Designing a nanobody against an MGMT family protein

The target is an MGMT family protein from Hyphomicrobiales bacteria, and the chain used here may be a single domain of it.

Target sequence: MASEQTERMVRLLAYVARNKATITYGEFAGIVGGMIARGAGQKLTKELAPHCREQGLPPLWALVVNAGTGQSSDPEVTPADLAHCYSFKWKAPQD

The site of interest is formed mainly by two helices near the start of that chain and the loop between them. It mixes hydrophobic side chains with polar and charged groups. The binder is a nanobody, a single antibody domain whose framework carries three binding loops, CDR1, CDR2 and CDR3.

Starting nanobody: QVQLQESGGGLVQAGGSLRLSCAASGNISSIKILGWYRQAPGKEREFVAAIANNGNTLYADSVKGRFTISRDNAKNTVYLQMNSLKPEDTAVYYCASLSSGYWGQGTQVTVSS

Backbone model:
């Protein structure tokens, strides 16, 4: 069972992916809640990434970038990861 | 560069409605998602709602069902219709671009009981 926080992370990043955008660590932390910007990288690595792999989701953590550089802090993230997020066939939002 | 200009704030009684506007101008072709944040005195800035160029919306749980975000692409303007207002909605409301870092100056919304 994914935590409520993990579900919020997926919901937000799927929205960002569907719109072919990125989001900063500060924005991500503030919208998801339950973390500070400095802790967001750990949540992405330790919680979101395993969840995405288990569920067959694209690498959503690639969409979270530093405000100053516009790039992920994760050195393993590549442009292909972003393309995967952007090309993924997202379902219409469910209420 | 991008300029974001909010308008429509004011004083309203609890249960009332208010519509905020955010006009975007400048090099706006790169802006994909515009949204609203709010900040009450002594609190951290809080996400409210967002809308993408294609109309896709996202809402904070605290406003879902009461607030509606919309856009008029011809006018490059985003609207926030706020219904069933509560005193806890009192804040300065900021229009902002997601990721791009552009912010408006803010417009005050005060909900009296």
């Amino acid at each position: 069972m994914a935590s409520e926080q993990t579900e919020r992370m997926v919901r937000l990043l799927a929205y960002v992916a569907r719109n072919k955008a990125t989001i900063t660590y500060g924005e991500f932390a503030g919208i998801v809640g339950g973390m500070i910007a400095r802790g967001a990288g750990q949540k992405l690595t330790k919680e979101l990434a395993p969840h995405c792999r288990e569920q067959g989701l694209p690498p959503l953590w690639a969409l979270v970038v530093n405000a100053g550089t516009g790039q992920s802090s994760d050195p393993e993230v590549t442009p292909a990861d972003l393309a995967h997020c952007y090309s993924f066939k997202w379902k219409a939002p469910q209420d | 560069q991008v300029q974001l200009q909010e308008s429509g704030g004011g004083l309203v009684q609890a249960g009332g409605s208010l519509r905020l506007s955010c006009a975007a101008s400048g090099n706006i072709s790169s802006i994909k998602i515009l949204g609203w944040y709010r900040q009450a005195p002594g609190k951290e800035r809080e996400f409210v709602a967002a809308i993408a160029n294609n109309g896709n919306t996202l809402y904070a749980d605290s406003v879902k069902g009461r607030f509606t975000i919309s856009r008029d692409n011809a006018k490059n303007t985003v609207y926030l219709q706020m219904n069933s207002l509560k005193p806890e909605d009192t804040a300065v409301y900021y229009c902002a671009s997601l990721s791009s870092g552009y912010w408006g100056q803010g417009t005050q919304v005060t909900v009296s009981s």

Residues are numbered sequentially along each chain, without an antibody numbering scheme. On the target, the first helix presents Arg11, Tyr15, Arg18 and Asn19, the loop includes Lys20 through Thr24, and the second helix presents Glu27 and Ile31.

Each variant is made from the best design so far and compared with it. All structures and binding effects here are computed estimates, which only experiments could confirm.

What does L58Y do in the nanobody's CDR2? The variant underperforms the starting design by a wide margin in silico. Leu58 rests against the target's Tyr15, and with tyrosine in its place there is no reliable prediction of how the proteins meet. A larger, more rigid side chain with a polar tip may fit poorly where leucine sits.

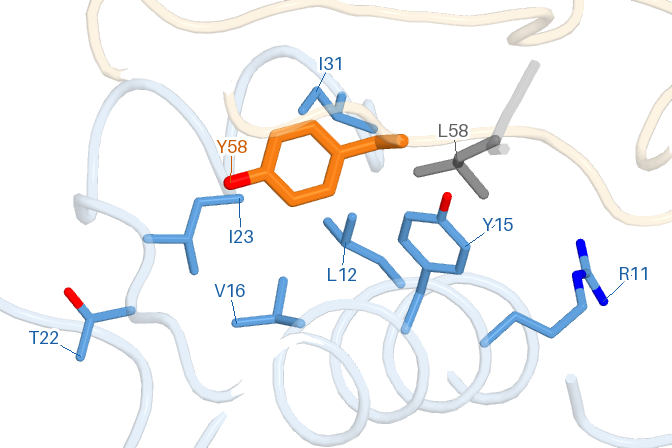
L58Y is shown near target Arg11, Leu12 and Tyr15, with the old side chain in gray, the new one in orange and the target's residues in blue. In every panel, a dashed line is a polar contact in that particular model; the text goes by what most predictions agree on, which may be fewer bonds.

How does L58V fare at the same position? It also falls far behind in silico. Leucine's contact with target Tyr15 gives way to an uncertain binding arrangement. Valine is hydrophobic too, but shorter and branched closer to the backbone, which suggests that reach and shape matter here as well as hydrophobicity.

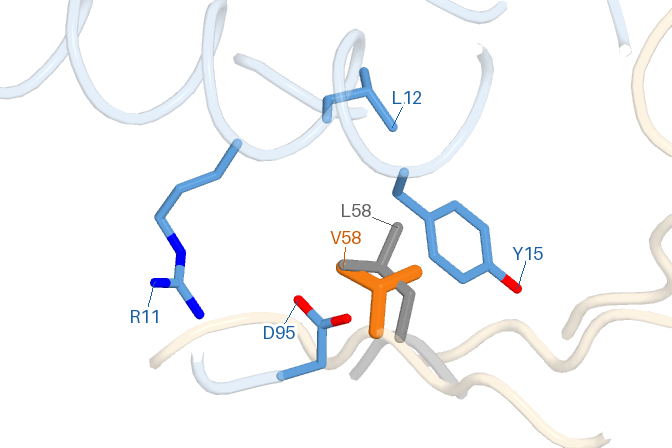
L58V is shown with target Arg11, Leu12, Tyr15 and Asp95.

What happens with K32Q in CDR1? This replacement underperforms in silico. The nanobody's Lys32 donates a hydrogen bond to the backbone of target Lys20 and lies against Ala21. Glutamine keeps the Ala21 contact but loses the hydrogen bond, so a long, positively charged donor may be better suited to reaching that backbone.

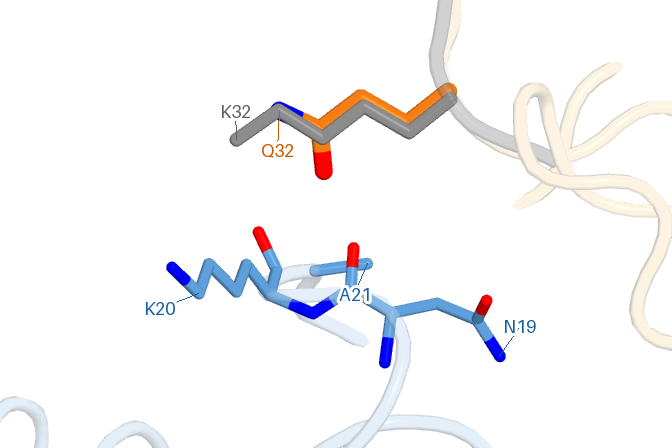
K32Q appears beside target Asn19, Lys20 and Ala21.

How does T57L in CDR2 compare? In silico, it underperforms the starting design. Thr57 only grazes the target's Tyr15, and leucine does little more, brushing Tyr15 and Asp95. These faint contacts do not explain the decline.

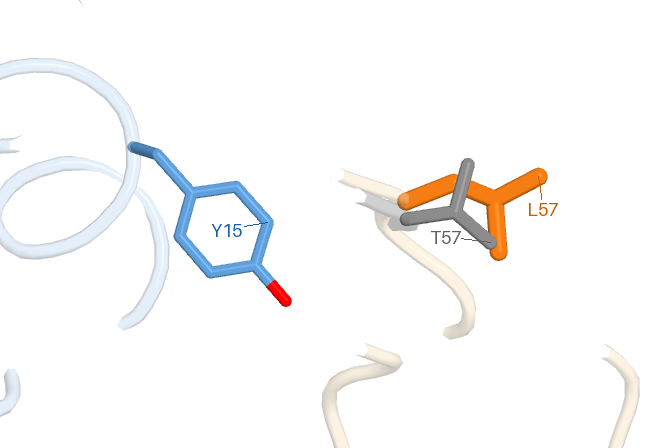
T57L is drawn next to target Tyr15.

What comes of combining I51A and L58A? The pair underperforms heavily in silico. Both CDR2 residues start out near target Tyr15, Ile51 in marginal contact and Leu58 packed against it. With both cut back to a methyl group, the nanobody cannot be placed with confidence. That fits the earlier losses of Leu58, although I51A may contribute too.

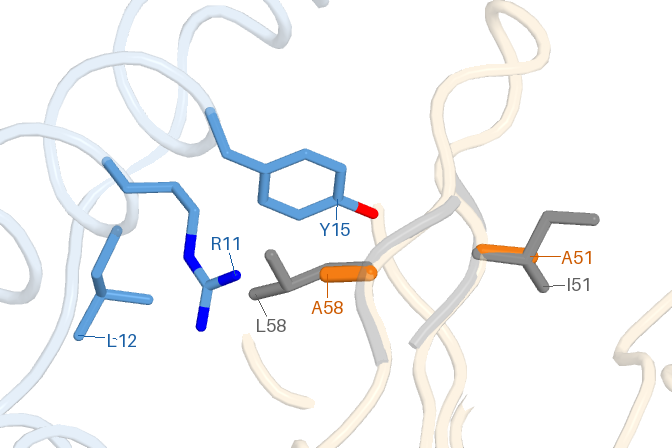
L58A and I51A are overlaid on the earlier design's pose, with target Arg11, Leu12 and Tyr15.

And L58F together with Y59R? This variant ranks far below the starting design in silico. It changes the leucine that meets target Tyr15 and the neighboring tyrosine that skims Arg11, and no dependable complex emerges. The effects cannot be separated, but aromatic and smaller substitutes for Leu58 have now both appeared in poorly performing variants.

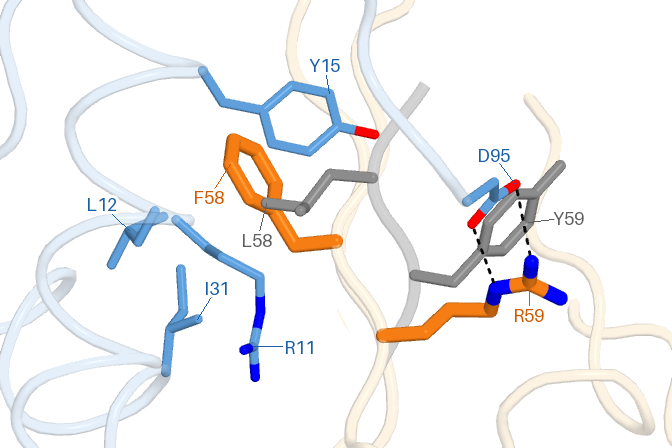
L58F and Y59R are shown among target Arg11, Leu12, Tyr15, Ile31 and Asp95.

What is the effect of T57I in CDR2 with S97R in CDR3? The result is a large drop in silico. The nanobody's Thr57 and Ser97 make only glancing contact with target Tyr15 and Glu27, respectively. An arginine near a glutamate might seem to offer a salt bridge, but the variant's placement is too uncertain to show one. The contacts leave this result unexplained.

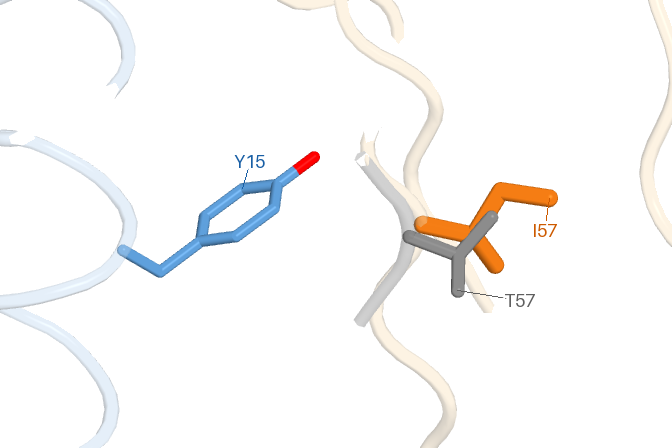
T57I is shown beside target Tyr15.

How do N56S and S99L perform together? They underperform sharply in silico. In the starting design, Asn56 hydrogen-bonds to target Asn19 and, through its own backbone, to Tyr15. Ser99 hydrogen-bonds to target Thr22, including that residue's backbone, and uses its own backbone to bond with Glu27. The variant has no trustworthy pose. Shortening residue 56 and removing the hydroxyl at 99 could disturb the polar contacts of both CDR2 and CDR3.

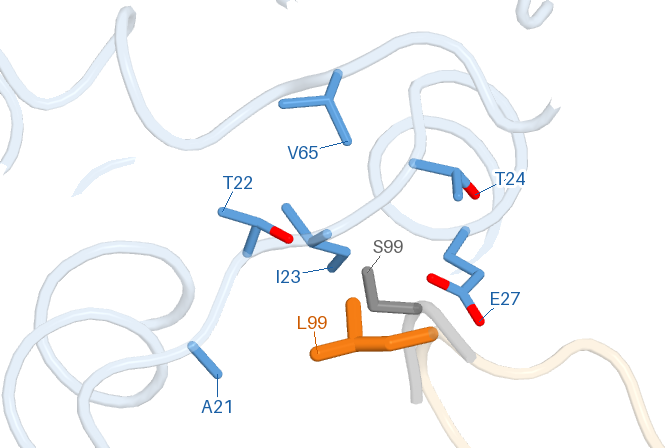
S99L appears with target Thr22, Ile23, Thr24, Glu27 and Val65.

What does L98N do in CDR3? On its own, it underperforms severely in silico. Leu98 nestles against the target's Ile23 and Glu27, whereas the asparagine variant finds no well-defined position on the target. The two side chains are similar in size, so polarity is the likely cause: burying an amide is costly unless it finds hydrogen-bond partners to replace water.

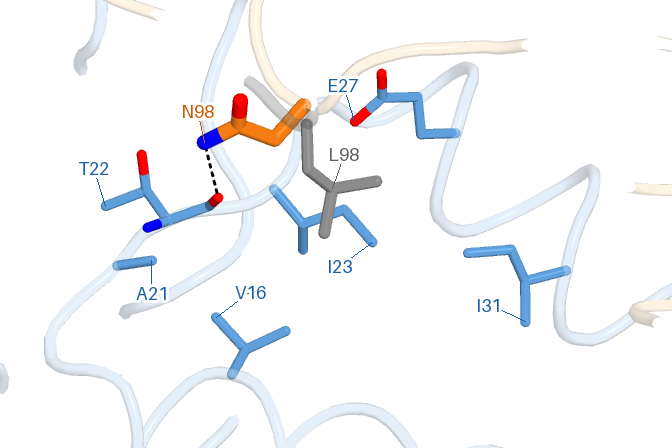
L98N is drawn with target residues including Ile23, Glu27 and Ile31.

What follows from N54K and S99D? The variant underperforms the starting design in silico. Asn54's hydrogen bond to target Asn19 disappears, leaving lysine in loose contact with Asn19 and Lys20. Asp99 gives up serine's bonds to target Thr22 and Glu27 and only brushes Thr22, Ile23 and Thr24.

The changes also spread. The nanobody's Ile33 trades contact with target Asn19 for Val16, and its Tyr37 now lies against Glu27 and hydrogen-bonds to it. These gains apparently do not make up for the losses. Repulsion between Asp99 and target Glu27 may play a part, though neither replacement is tested alone.

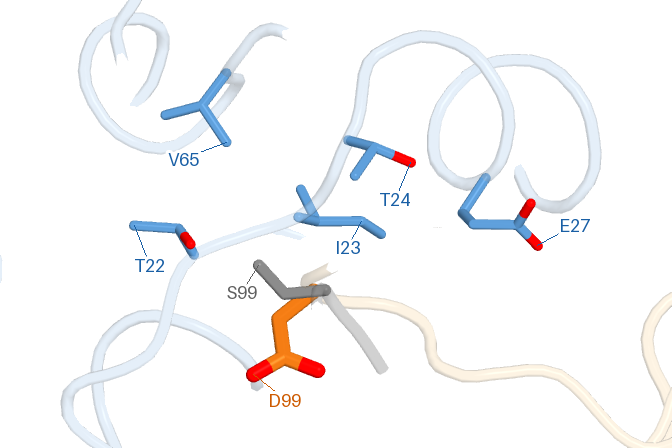
S99D is shown near target Thr22, Ile23, Thr24, Glu27 and Val65.

How does CDR2 respond to N54H with N56L? This combination trails far behind in silico. Both original asparagines hydrogen-bond to the target's Asn19, and without them the predicted complex is unreliable. Leucine's side chain cannot form such a bond, which is one plausible cause, but the bulkier histidine could also matter.

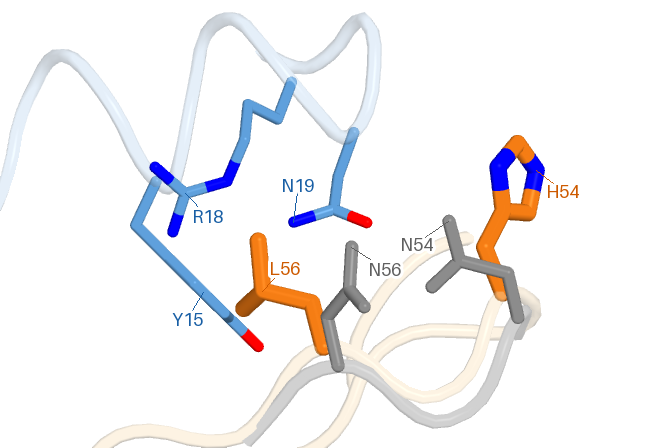
N56L and N54H are laid onto the earlier design's pose beside target Tyr15, Arg18 and Asn19.

What about I51V? It performs about the same as the starting design in silico and is not carried forward. Valine, like isoleucine, makes only passing contact with target Tyr15. It keeps the same branching close to the backbone with one carbon fewer, a difference this position seems to tolerate.

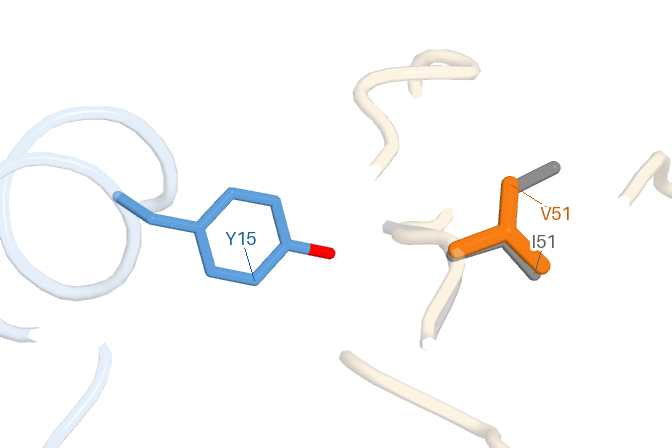
I51V appears next to target Tyr15.

Where do Y59L and S99Q leave the design? It underperforms in silico. Leu59 loses tyrosine's light touch on target Arg11. Gln99 still hydrogen-bonds to target Thr22, now packs against it, and keeps its own backbone bond to Glu27, but it lacks serine's bond to the Thr22 backbone. The nanobody's Ile33 also slips off target Asn19. Any of these losses could contribute.

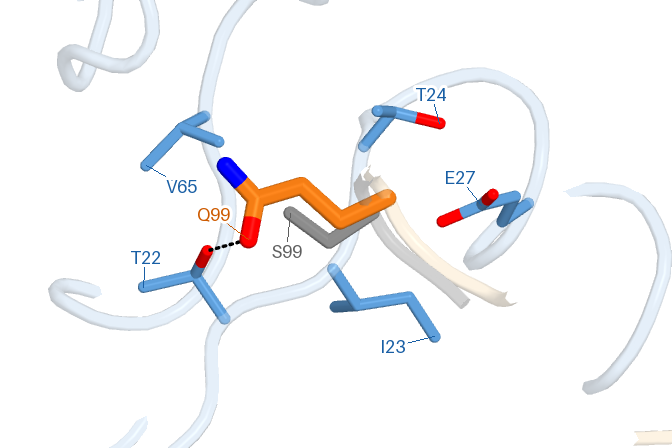
S99Q is drawn with target Thr22, Ile23, Thr24, Glu27 and Val65.

What happens when I33V accompanies S99F? The variant underperforms by a large margin in silico. Ile33 in CDR1 spans the target's Tyr15, Asn19 and Ala21, while Ser99 bonds to Thr22 and Glu27. After the replacements, no convincing binding mode remains. Valine may leave a gap, and phenylalanine may crowd a spot suited to a small polar group.

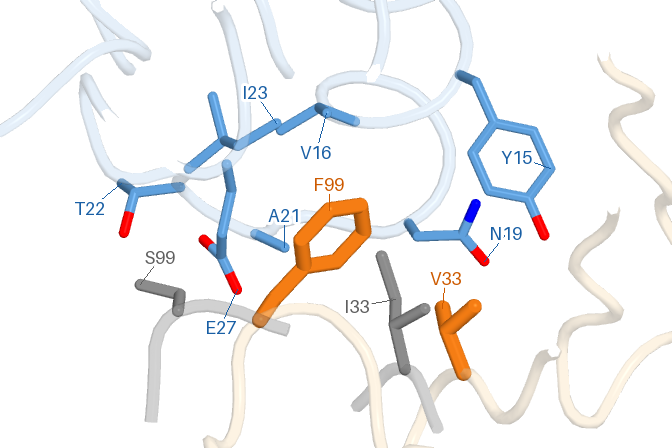
S99F and I33V are shown with target Tyr15, Asn19, Ala21, Thr22 and Glu27.

How does I51M fare? It does far worse than the starting design in silico. Ile51 hardly reaches target Tyr15, so its contacts do not explain why the methionine variant cannot be positioned reliably. Since valine is tolerated, a branched side chain here may help support the shape of CDR2 in a way that flexible, unbranched methionine does not.

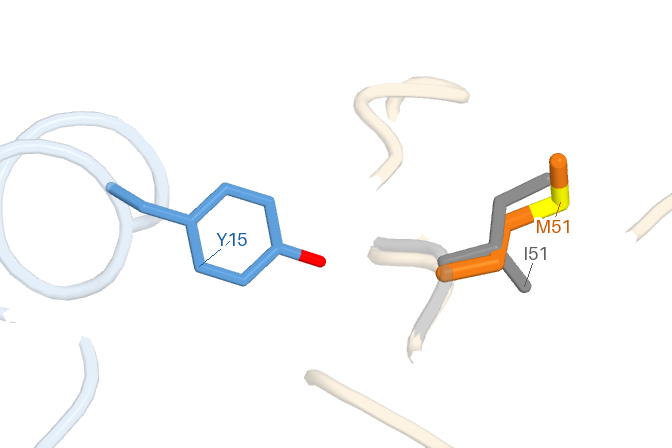
I51M is drawn alongside target Tyr15.

What do A52R and L98K do as a pair? They underperform markedly in silico, by a wide margin. The nanobody's Ala52 sits against target Asn19 and makes a backbone hydrogen bond to Tyr15, while Leu98 contacts Ile23 and Glu27. The variant's own contacts are too uncertain to read. Arginine may be too large for alanine's close approach, and lysine brings a charge to a partly hydrophobic surface, even with Glu27 nearby.

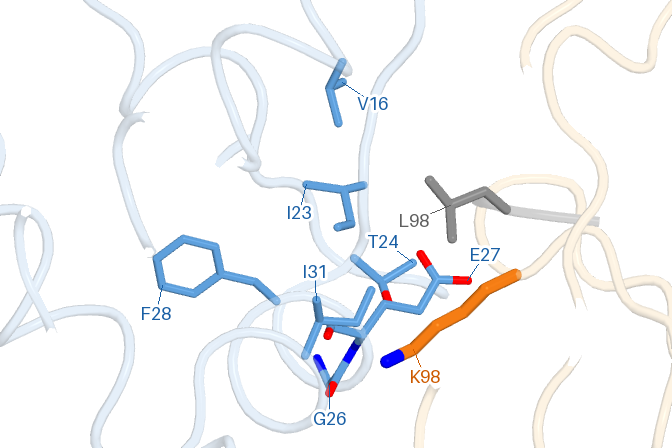
L98K is overlaid on the earlier design's pose near target Ile23, Glu27, Phe28 and Ile31.

What comes of K32R with L98F? This variant outperforms the starting design in silico and becomes the best design so far, carrying both replacements forward. Arg32 retains the hydrogen bond to the backbone of target Lys20 and the contact with Ala21, and adds packing against Lys20. Phe98 stays on target Ile23 and exchanges Glu27 for Ile31.

Both replacements keep the character of the original residue while offering more surface. Arginine remains a long, positive donor, and phenylalanine remains hydrophobic, with a ring that plausibly suits the target's isoleucines. Either or both could account for the gain.

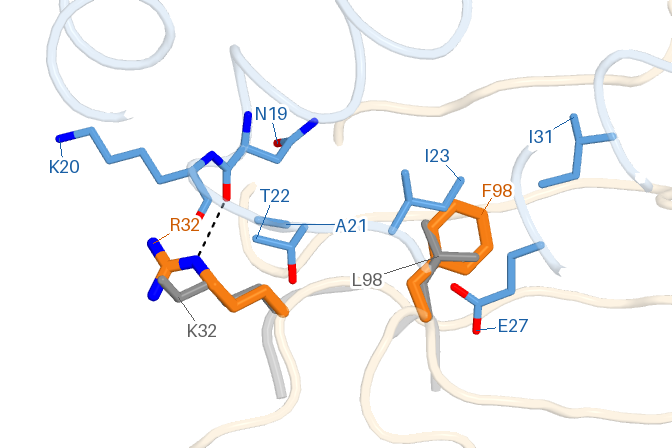
K32R and L98F appear with target Lys20, Ala21, Ile23, Glu27 and Ile31.

What does N56D do on this new background? It outperforms the best design so far in silico and is kept. Aspartate preserves asparagine's backbone hydrogen bond to target Tyr15 and its hydrogen bond to Asn19. It also packs against both residues and forms a salt bridge with target Arg18.

Nearby, the nanobody's Ala50 comes to rest on target Tyr15, while its Asn54 loses the hydrogen bond to Asn19. Aspartate has nearly the same shape as asparagine, so the likely advantage is a complementary charge added with little disturbance to the fit.

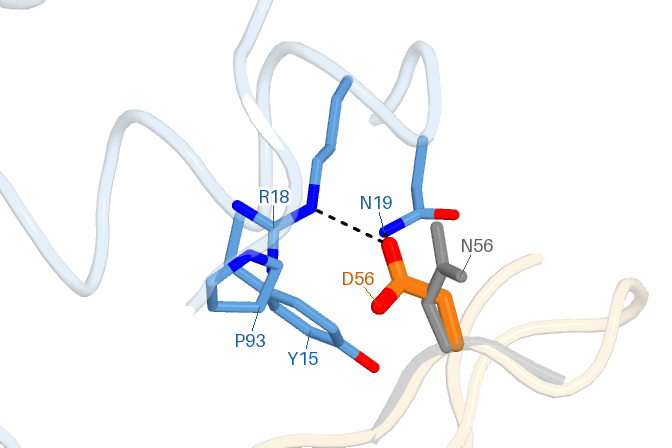
N56D is shown with target Tyr15, Arg18, Asn19 and Pro93.

How does S99K compare? In silico, it greatly underperforms the best design so far, so serine stays. Lys99 keeps the backbone hydrogen bond to target Glu27 and lies along Thr22 and Val65, but the hydrogen bond to Thr22 is gone. The extra packing seems a poor exchange for a small, well-placed hydroxyl, in line with the other variants that alter Ser99.

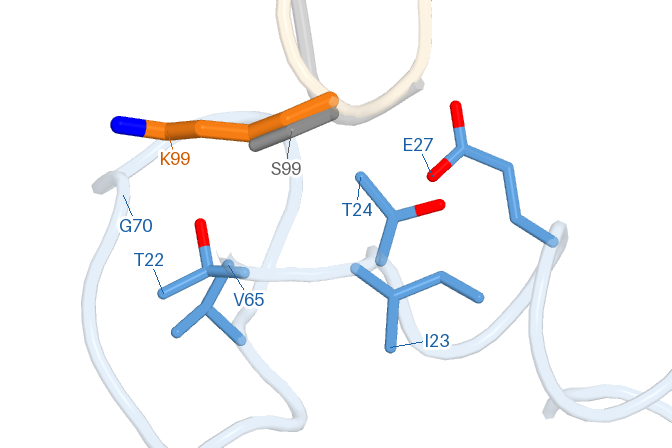
S99K is drawn near target Thr22, Glu27, Val65 and Gly70.

The best design overall carries K32R, N56D and L98F. It far outperforms the starting nanobody in silico, and its interface is predicted with confidence.

Final nanobody: QVQLQESGGGLVQAGGSLRLSCAASGNISSIRILGWYRQAPGKEREFVAAIANNGDTLYADSVKGRFTISRDNAKNTVYLQMNSLKPEDTAVYYCASFSSGYWGQGTQVTVSS

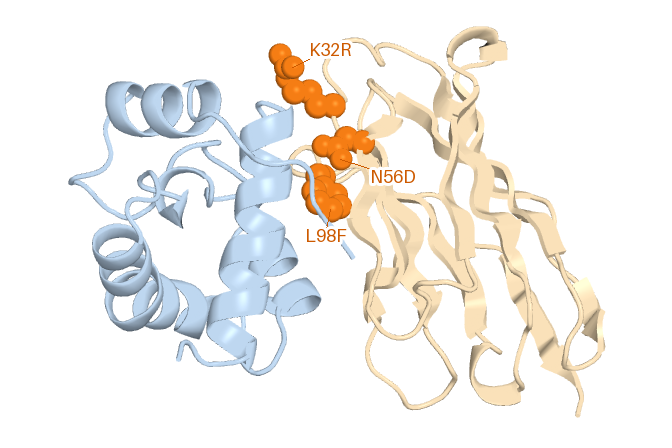
The whole final complex is shown with the target in pale blue, the nanobody in pale orange and the side chains changed by K32R, N56D and L98F as orange spheres.

Along the target's first helix, the predictions favor close packing around Tyr15 and a negative charge facing Arg18. The nanobody's Ile33, Ala50, Asp56 and Leu58 all rest against Tyr15, and the small Ala52 reaches it with a backbone hydrogen bond. Leucine is preferred at 58 over both tyrosine and valine. Aspartate is favored at 56, where it pairs with target Arg18 while still bonding to Asn19.

At the target's loop and second helix, the predictions favor a long, positive hydrogen-bond donor at nanobody position 32 for the Lys20 backbone, a sizeable hydrophobic residue at 98 for Ile23 and Ile31, and serine at 99 for Thr22. Arg32 and Phe98 are supported only as a pair. The framework completes the modelled interface, with Phe47 against target Ile31 and salt bridges from Asp61 to target Arg11 and from Lys64 to target Asp95, though no variant tests those positions.

The predictions argue against a polar residue at nanobody position 98, larger side chains at 99, glutamine at 32 and the tested departures from leucine at 58. Even positions with little target contact call for care, with isoleucine or valine favored at 51 and threonine at 57. The replacements that fare best against this target preserve the key hydrogen bonds and hydrophobic packing while adding nearby contact or a complementary charge.